Student: The target is a fatty-acyl-CoA synthase from the Terrabacteria group, possibly just one domain: MIITGGENVYSPEVERVLAEHPDVADVAVIGVPDDRWGESVKAVVQPVDGHSLDPDDLVAYARRRLAGYKVPRSIDVVAEMPRNATGKILKKVLRHPYWPDRAI

The starting antibody Fv is: VH: QVQLVQSGAEVKKPGSSVKVSCKASGGTFSDYAYHWVRQAPGQGLEWMGIIFPYVDYTYYNQRFKGRVTITADESTSTAYMELSSLRSEDTAVYYCARPGEKIGSRTAIDVWGQGTLVTVSS VL: DIVMTQTPLSLSVTPGQPASISCRSSQSLLISLGRNLLHWYLQKPGQSPQLLIYEASNRASGVPDRFSGSGSGTDFTLKISRVEAEDVGVYYCMQGLQMPYTFGQGTKLEIK

Here is the predicted structure of the unmutated complex.
Amino acid sequence: MIITGGENVYSPEVERVLAEHPDVADVAVIGVPDDRWGESVKAVVQPVDGHSLDPDDLVAYARRRLAGYKVPRSIDVVAEMPRNATGKILKKVLRHPYWPDRAI
Amino acid sequence: QVQLVQSGAEVKKPGSSVKVSCKASGGTFSDYAYHWVRQAPGQGLEWMGIIFPYVDYTYYNQRFKGRVTITADESTSTAYMELSSLRSEDTAVYYCARPGEKIGSRTAIDVWGQGTLVTVSS
Amino acid sequence: DIVMTQTPLSLSVTPGQPASISCRSSQSLLISLGRNLLHWYLQKPGQSPQLLIYEASNRASGVPDRFSGSGSGTDFTLKISRVEAEDVGVYYCMQGLQMPYTFGQGTKLEIK
């Protein structure tokens, strides 16, 4: 659950929409700190091999399919998602650089 | 107060392997990511990889992928780096490092081990 | 991989004079809250590296205030307002934004 501007964002809903994009191989949606919103929605995406992925096109894609506050405010394109041995994406590793305090 | 104490210097032959230990004292071992960084004589710092013990995740610099294995043992508060198929250019000081407890940045590595010299010669 | 480029690679300074070291990244290191994931280290002769500046401009504990960092995005500067003999060593910038983490090539500071 991401809370942005007092609104609740369910990350699996956003992930499901973005995963349908033909150039997206995988996606994880996380909250990152934001001065204005408390948290903002960030999508971390891995493109389909051999495809390029323009973050602005992906935002436009999401804007056509999601309520405005659910649309990612930023997108990171990565070559490889961090996963555990069972294949689960490790969102804690993705959040690692954005959250200055590890406590809680 | 936090210390990282590494195993002693090693002399190795080409084609062999080395495993360097890094024992952490102070703080909770699994709360931190542990980095490995090496430095060949007269050269700069080269980042080798990282382990996140609390999620059992390891990332290797592609330059070393296939030859480096990084592990952690929570019961002994020790991280390990093993480098296989050693070559003369692997002669370097190997450091382990982690973020400090009171630093407001998780990617700033503040606590460094004393370094372990690995010499690869015939 | 994010490439970190330092200039100069060597610097010879008269004691008491200022010094300035530049670091440039191939990608922006700026994240939310105006934070830049760029860190500076000093390695004194025969020692392990030590953290000087984290997130572009914050001095690590125990670092004298003659050291300051500035910059944002792709261009960063470490300044020493008055160089002292104990400042001799090699200075490295490092990006902490994405793995593999990367260092600049180092800037060796010597006393004239």

How does it sit?

Tutor: All structures and binding outcomes here are predictions, with no measured affinities behind them. Numbering is sequential along each chain, and residues without VH or VL belong to the target.

In CDR-H2, VH Phe52, Tyr54, Val55 and Tyr57 cover a patch formed by target Pro82, Leu90 and the helical Lys92, Val93 and His96. In CDR-H3, VH Arg106 meets His96 and Trp99, and VH Thr107 rests on Pro97. CDR-L1 spans target Pro33 to Asp35, Pro97 and Tyr98.

Student: What does VH Y54E/G104M do?

Tutor: Predicted binding is improved, making this variant the current lead. VH Glu54 keeps the tyrosine's contact with Lys92 and adds a salt bridge, while VH Met104 only grazes Pro100 and Asp101. The charge pair is a plausible cause, though the changes come together.

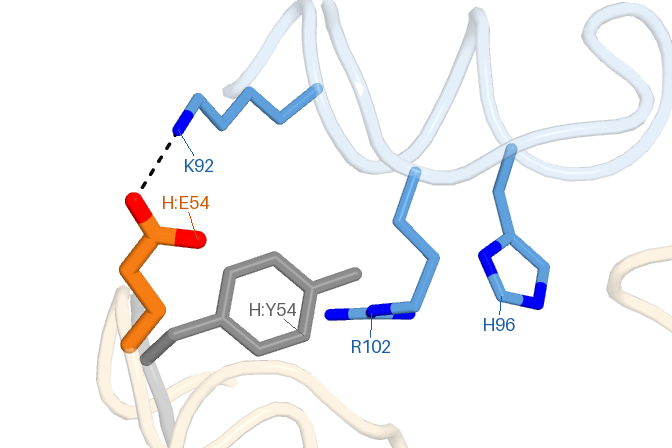
VH Y54E is shown with Lys92, His96 and Arg102, the old side chain gray, the new orange and target residues blue. In every panel, a dashed line is a polar contact in that particular model; the discussion ignores those that don't recur across predictions.

Student: And VL S32P/Y101I on top of that?

Tutor: It is computed to be favorable, and both changes carry forward. VL Pro32 trades serine's hydrogen bond to the Pro33 backbone for packing against Tyr98, and may stiffen CDR-L1. In CDR-L3, VL Ile101 loses a faint His96 contact. Neither change can be credited alone.

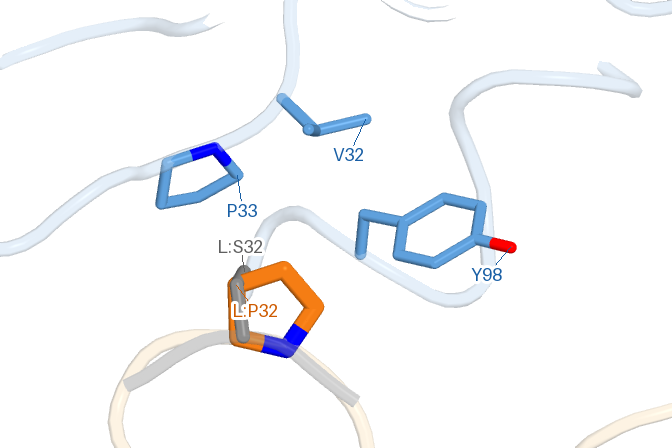
VL S32P appears with Val32, Pro33 and Tyr98.

Student: What about VH R106E with VL G96L?

Tutor: Predicted binding is sharply reduced. VH Glu106 forms a salt bridge with Arg102 but loses arginine's hydrogen bonds to the Trp99 and Arg102 backbones and its His96 contact, probably a poor exchange. VL position 96 only brushes Pro97 either way.

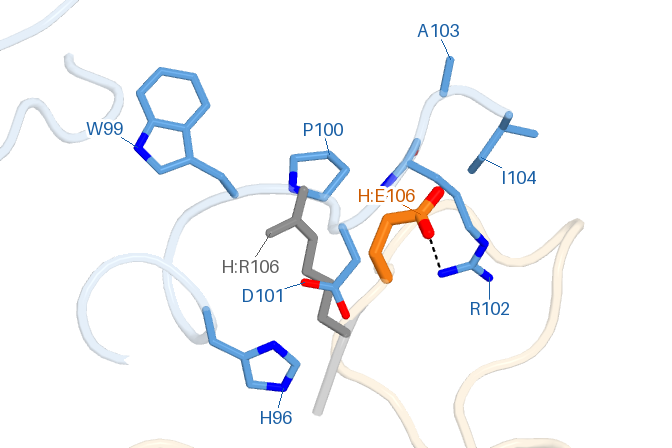
VH R106E is drawn with His96, Trp99 and Arg102.

Student: VH Y32W with VL L33I?

Tutor: Predicted binding is essentially unchanged, so the current lead stays. VH position 32 has no lasting target contact, and VL Ile33 exchanges Asp35 for Pro100. Other new contacts with Pro100 and Asp34 may offset losses at Lys92, His96 and Trp99.

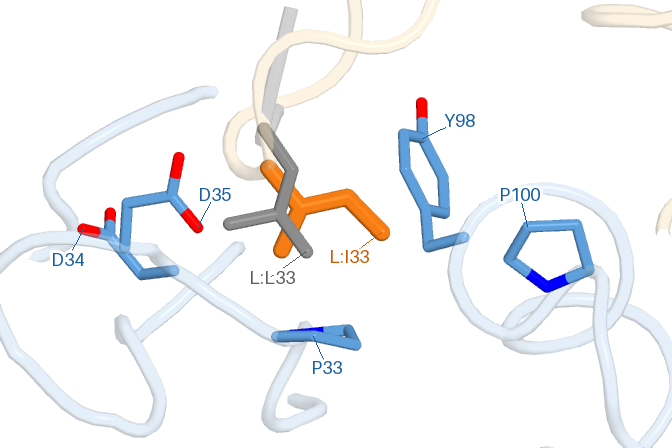
VL L33I is shown with Pro33, Asp34, Asp35 and Pro100.

Student: How does VH V55I with VL P32I fare?

Tutor: It is much less likely to bind, by the model. Both keep their partners, with VH Ile55 adding Lys92 and VL Ile32 adding Pro33, so contacts don't explain the drop. Losing proline's rigidity is one possibility.

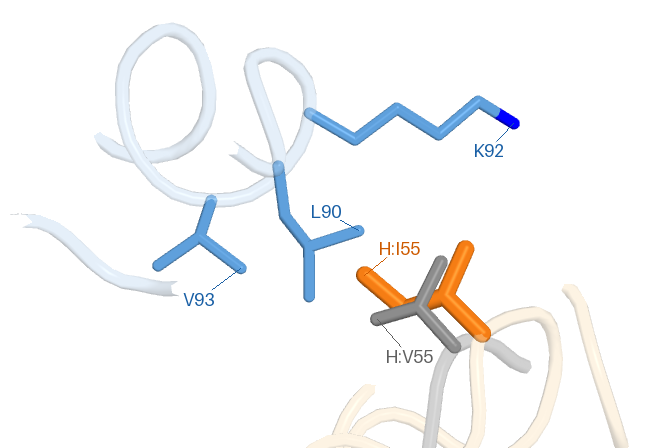
VH V55I appears with Leu90, Lys92 and Val93.

Student: And VH Y57T with VL L33F?

Tutor: This is expected to hurt badly. VH Tyr57 lies against Pro82, Leu90 and Val93, and VL Leu33 against Pro33 to Asp35, but the variant cannot be placed reliably. Threonine may be too short for its hydrophobic patch, or phenylalanine too bulky for the target loop.

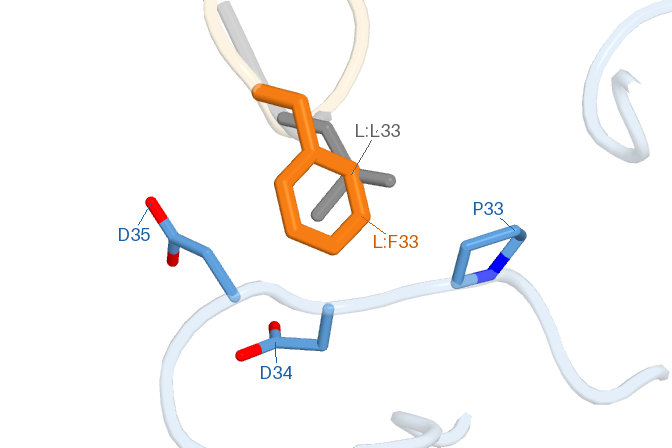
VL L33F is drawn with Pro33, Asp34 and Asp35.

Student: What of VH R106K with VL P32Y?

Tutor: Predicted binding is reduced. VH Lys106 keeps the charge and still touches His96 and Trp99, but lacks the bonds to the Trp99 and Arg102 backbones. VL Tyr32 gains one to the Tyr98 backbone, apparently too little to compensate for replacing arginine and proline.

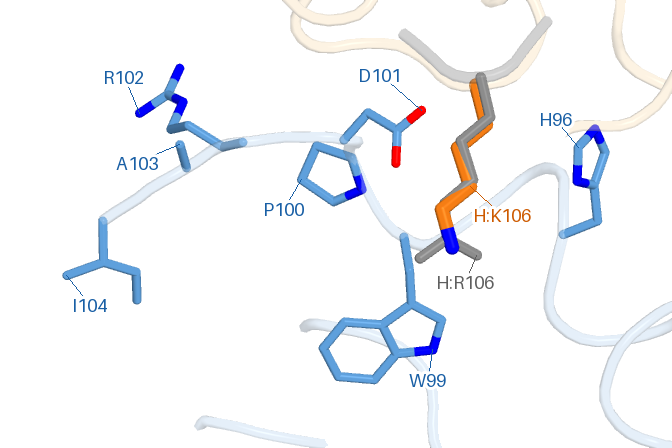
VH R106K is shown with His96, Trp99, Pro100 and Arg102.

Student: VH Y32N/Y57R?

Tutor: It is computed to be strongly unfavorable, with no dependable binding arrangement. VH Tyr32 has no steady contact to lose, so suspicion falls on replacing the VH Tyr57 ring with a charge beside nonpolar Pro82, Leu90 and Val93.

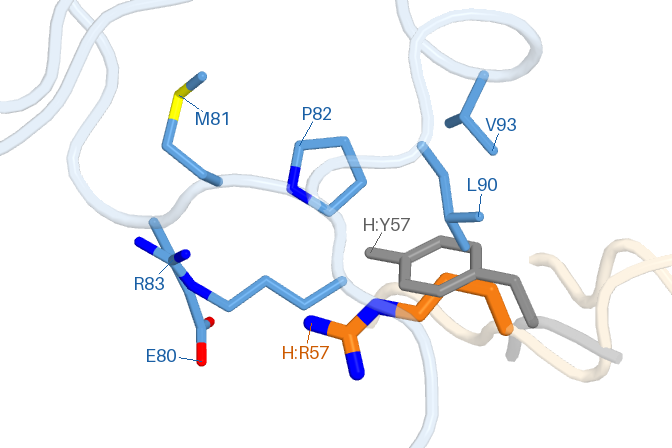
VH Y57R appears with Pro82, Arg83, Leu90 and Val93.

Student: What happens with VH Y57V and VL R35G?

Tutor: Predicted binding is greatly reduced, and the placement is uncertain. Valine is hydrophobic but lacks tyrosine's reach. Glycine removes the VL Arg35 side chain, which bonds to the Tyr98 backbone and touches Pro100. Either loss could be responsible.

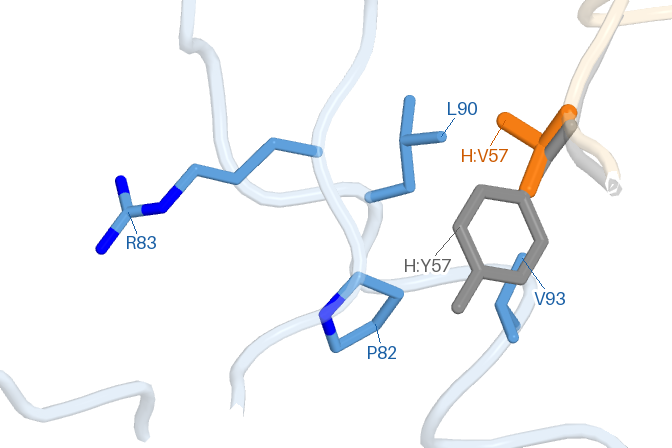
VH Y57V, laid onto the earlier design's pose, is shown with Pro82, Leu90 and Val93.

Student: And VH D31S/K102G?

Tutor: The pair is computed to be about neutral and isn't kept. Neither position, in CDR-H1 and CDR-H3 respectively, holds a steady contact before or after, which may explain the tolerance.

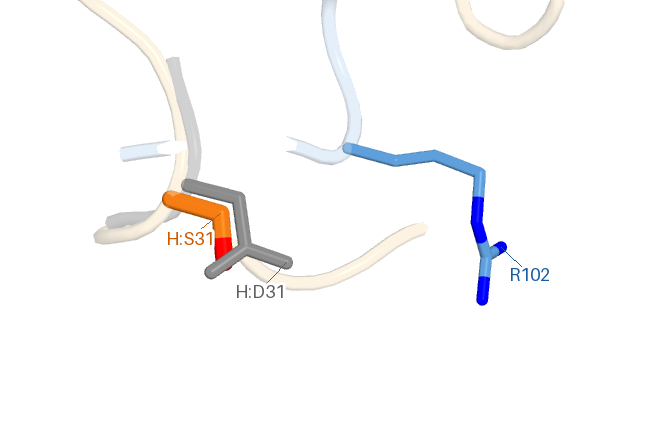
VH D31S is drawn with Arg102.

Student: How about VH E54Y/R106G?

Tutor: That is expected to hurt. VH Tyr54 still touches Lys92 but cannot form the salt bridge. VH Gly106 bonds to His96 through its backbone, yet arginine's packing and side-chain hydrogen bonds are gone. Both losses may contribute.

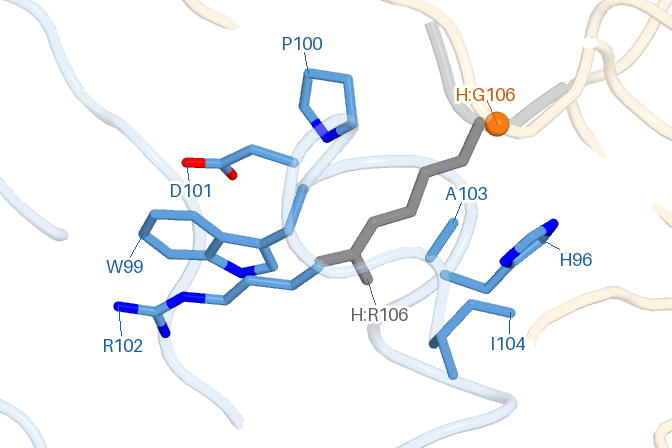
VH R106G appears with His96, Trp99, Asp101 and Arg102.

Student: VL R35F/L37Y?

Tutor: By the model, this variant is far less likely to bind, and no trustworthy pose emerges. Phenylalanine cannot reproduce VL Arg35's hydrogen bond to the Tyr98 backbone, and tyrosine may crowd Pro97 where VL Leu37 fits.

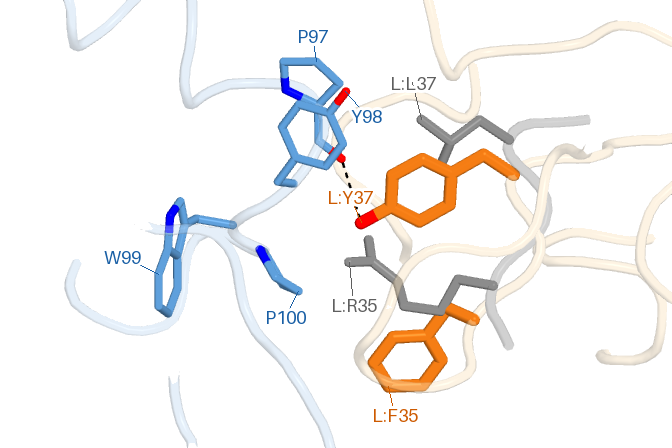
VL R35F/L37Y is shown with Pro97, Tyr98, Trp99 and Pro100.

Student: What about VH Y32Q with VL I31F?

Tutor: It is computed to be very unfavorable. VL Ile31 normally leans on Tyr98, whereas VH Tyr32 has no stable partner. A rigid ring might fit poorly against Tyr98, but the variant's structure is too uncertain to tell.

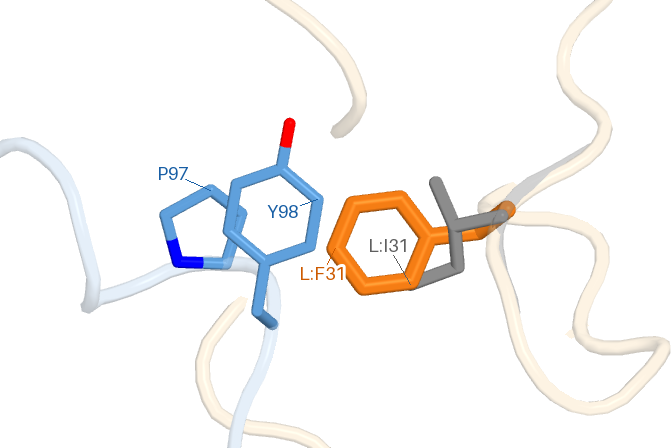
VL I31F is drawn with Pro97 and Tyr98.

Student: And VH R106S with VL L33N?

Tutor: This is expected to help, and it becomes the current lead. VH Ser106 gives up the Arg102 bond but hydrogen-bonds to the His96 and Trp99 backbones, while its own backbone also bonds to His96. VL Asn33 loses leucine's Asp35 contact and gains a backbone-to-backbone bond with Pro33. VL Pro32 leaves Tyr98, meeting Asp34 and bonding to the Asp35 backbone. Compact polar residues may let both loops settle closer, though their shares can't be separated.

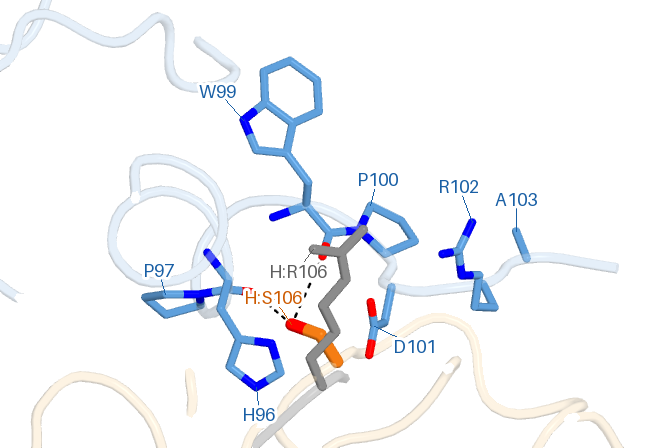
VH R106S appears with His96, Trp99, Pro100 and Asp101.

Student: What does VH E54M with VL P32G do?

Tutor: Predicted binding is severely reduced. VH Met54 loses the Lys92 salt bridge, and VL Gly32 loses steady contact altogether. The pose shifts, costing VH Ser106 some packing and VL Asn33 its Pro33 bond. Lost charge and added flexibility could both matter.

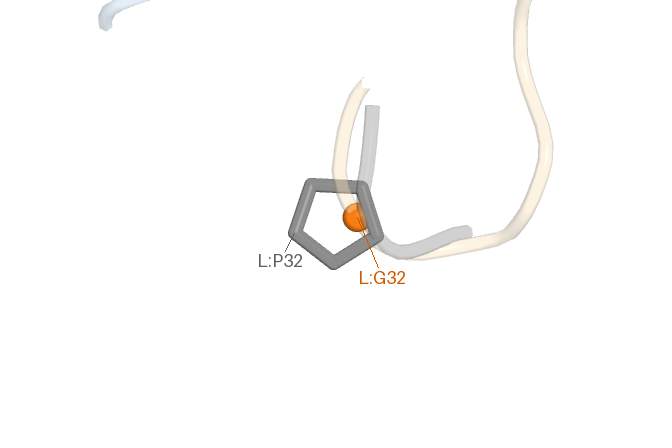
VL P32G is shown with the old binder laid onto the new pose and no target residue near enough to draw.

Student: VH V55F with VL L97F?

Tutor: It is expected to hurt considerably. VH Phe55 spreads from Leu90 onto Lys92 and Val93, while VH Glu54 loses its packing against Lys92, suggesting crowding. VL Phe97, in CDR-L3, abandons Tyr98 and only skims Pro97. VH Ser106 also loses Pro100.

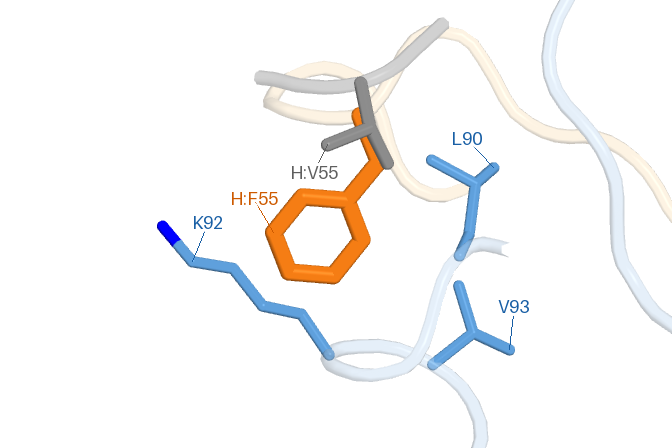
VH V55F is drawn with Leu90, Lys92 and Val93.

Student: How does VH S106G with VL P32I fare?

Tutor: It is computed to be unfavorable. VH Gly106 makes backbone bonds with His96 and Trp99 but lacks serine's hydroxyl and packing. VL Ile32 loses the Asp35 bond and only grazes that stretch of the target. New hydrogen bonds elsewhere apparently don't make up the difference.

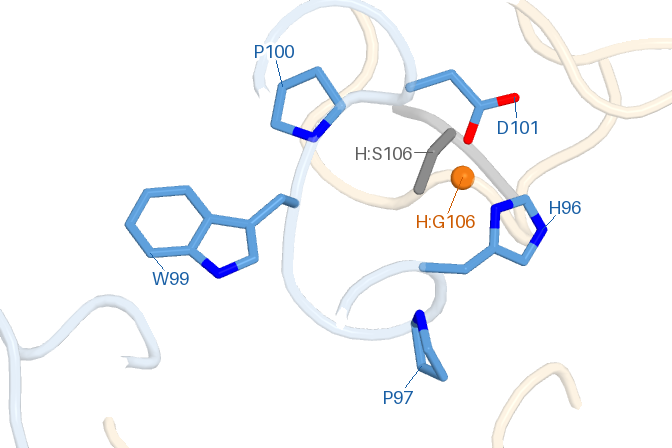
VH S106G appears with His96, Trp99, Pro100 and Asp101.

Student: And VH F52Y/T107Y?

Tutor: Predicted binding is reduced. VH Tyr52 adds a hydrogen bond to His96 and touches Ile104, and VH Tyr107 reaches His96 as well as Pro97. However, VH Ser106 loses its packing and a hydrogen bond at His96, and VH Glu54 its Lys92 packing. The larger residues may displace useful neighbors.

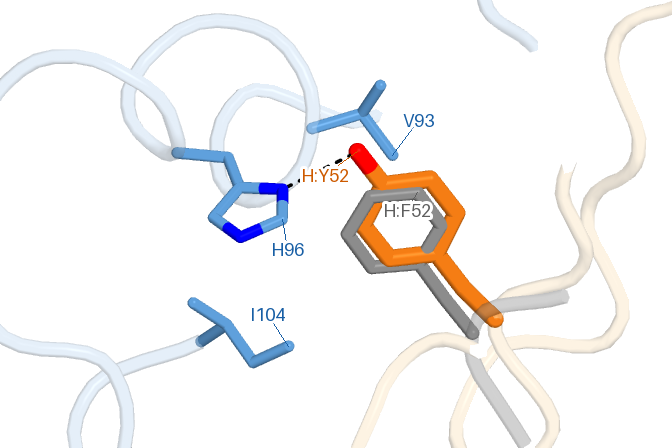
VH F52Y is shown with Val93, His96 and Ile104.

Student: Which design comes out best overall?

Tutor: The one carrying VH Y54E/G104M/R106S and VL S32P/L33N: VH: QVQLVQSGAEVKKPGSSVKVSCKASGGTFSDYAYHWVRQAPGQGLEWMGIIFPEVDYTYYNQRFKGRVTITADESTSTAYMELSSLRSEDTAVYYCARPGEKIMSSTAIDVWGQGTLVTVSS VL: DIVMTQTPLSLSVTPGQPASISCRSSQSLLIPNGRNLLHWYLQKPGQSPQLLIYEASNRASGVPDRFSGSGSGTDFTLKISRVEAEDVGVYYCMQGLQMPITFGQGTKLEIK

By the model, it is far more likely to bind than the start. Its confidently predicted interface also has VH Met104 against Pro100 and a salt bridge from VH Asp31 to Arg102.

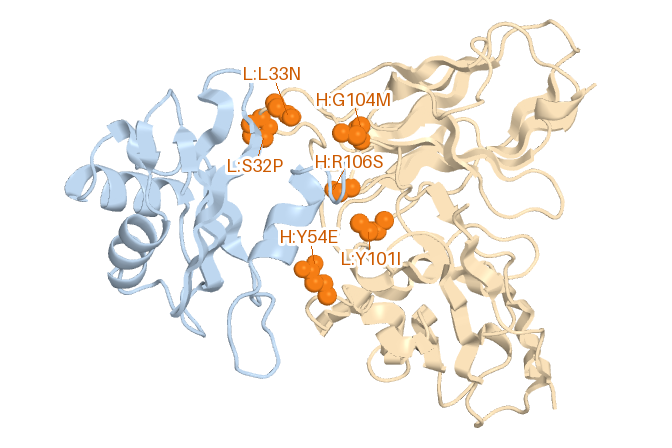
The whole final complex shows the target in pale blue, the binder in pale orange and the changed side chains as orange spheres.

Student: So what does this target want from a binder?

Tutor: Since the changes come in pairs, individual preferences are inferences. The predictions favor aromatic VH Phe52 and Tyr57 with compact VH Val55 over the patch around Leu90 and Val93, and acidic VH Glu54 beside Lys92. They favor small, polar VH Ser106 and long VL Arg35 as hydrogen-bond partners for the target backbone from His96 to Trp99. Rigid VL Pro32 and polar VL Asn33 suit target Pro33 to Asp35, while aliphatic VL Ile31, Leu37 and Leu97 suit target Pro97 and Tyr98.

They disfavor replacing VH Tyr57, VL Pro32 or VL Arg35, removing the charge at VH position 54, putting glutamate or glycine at VH position 106, and enlarging the aliphatic contacts into aromatic rings.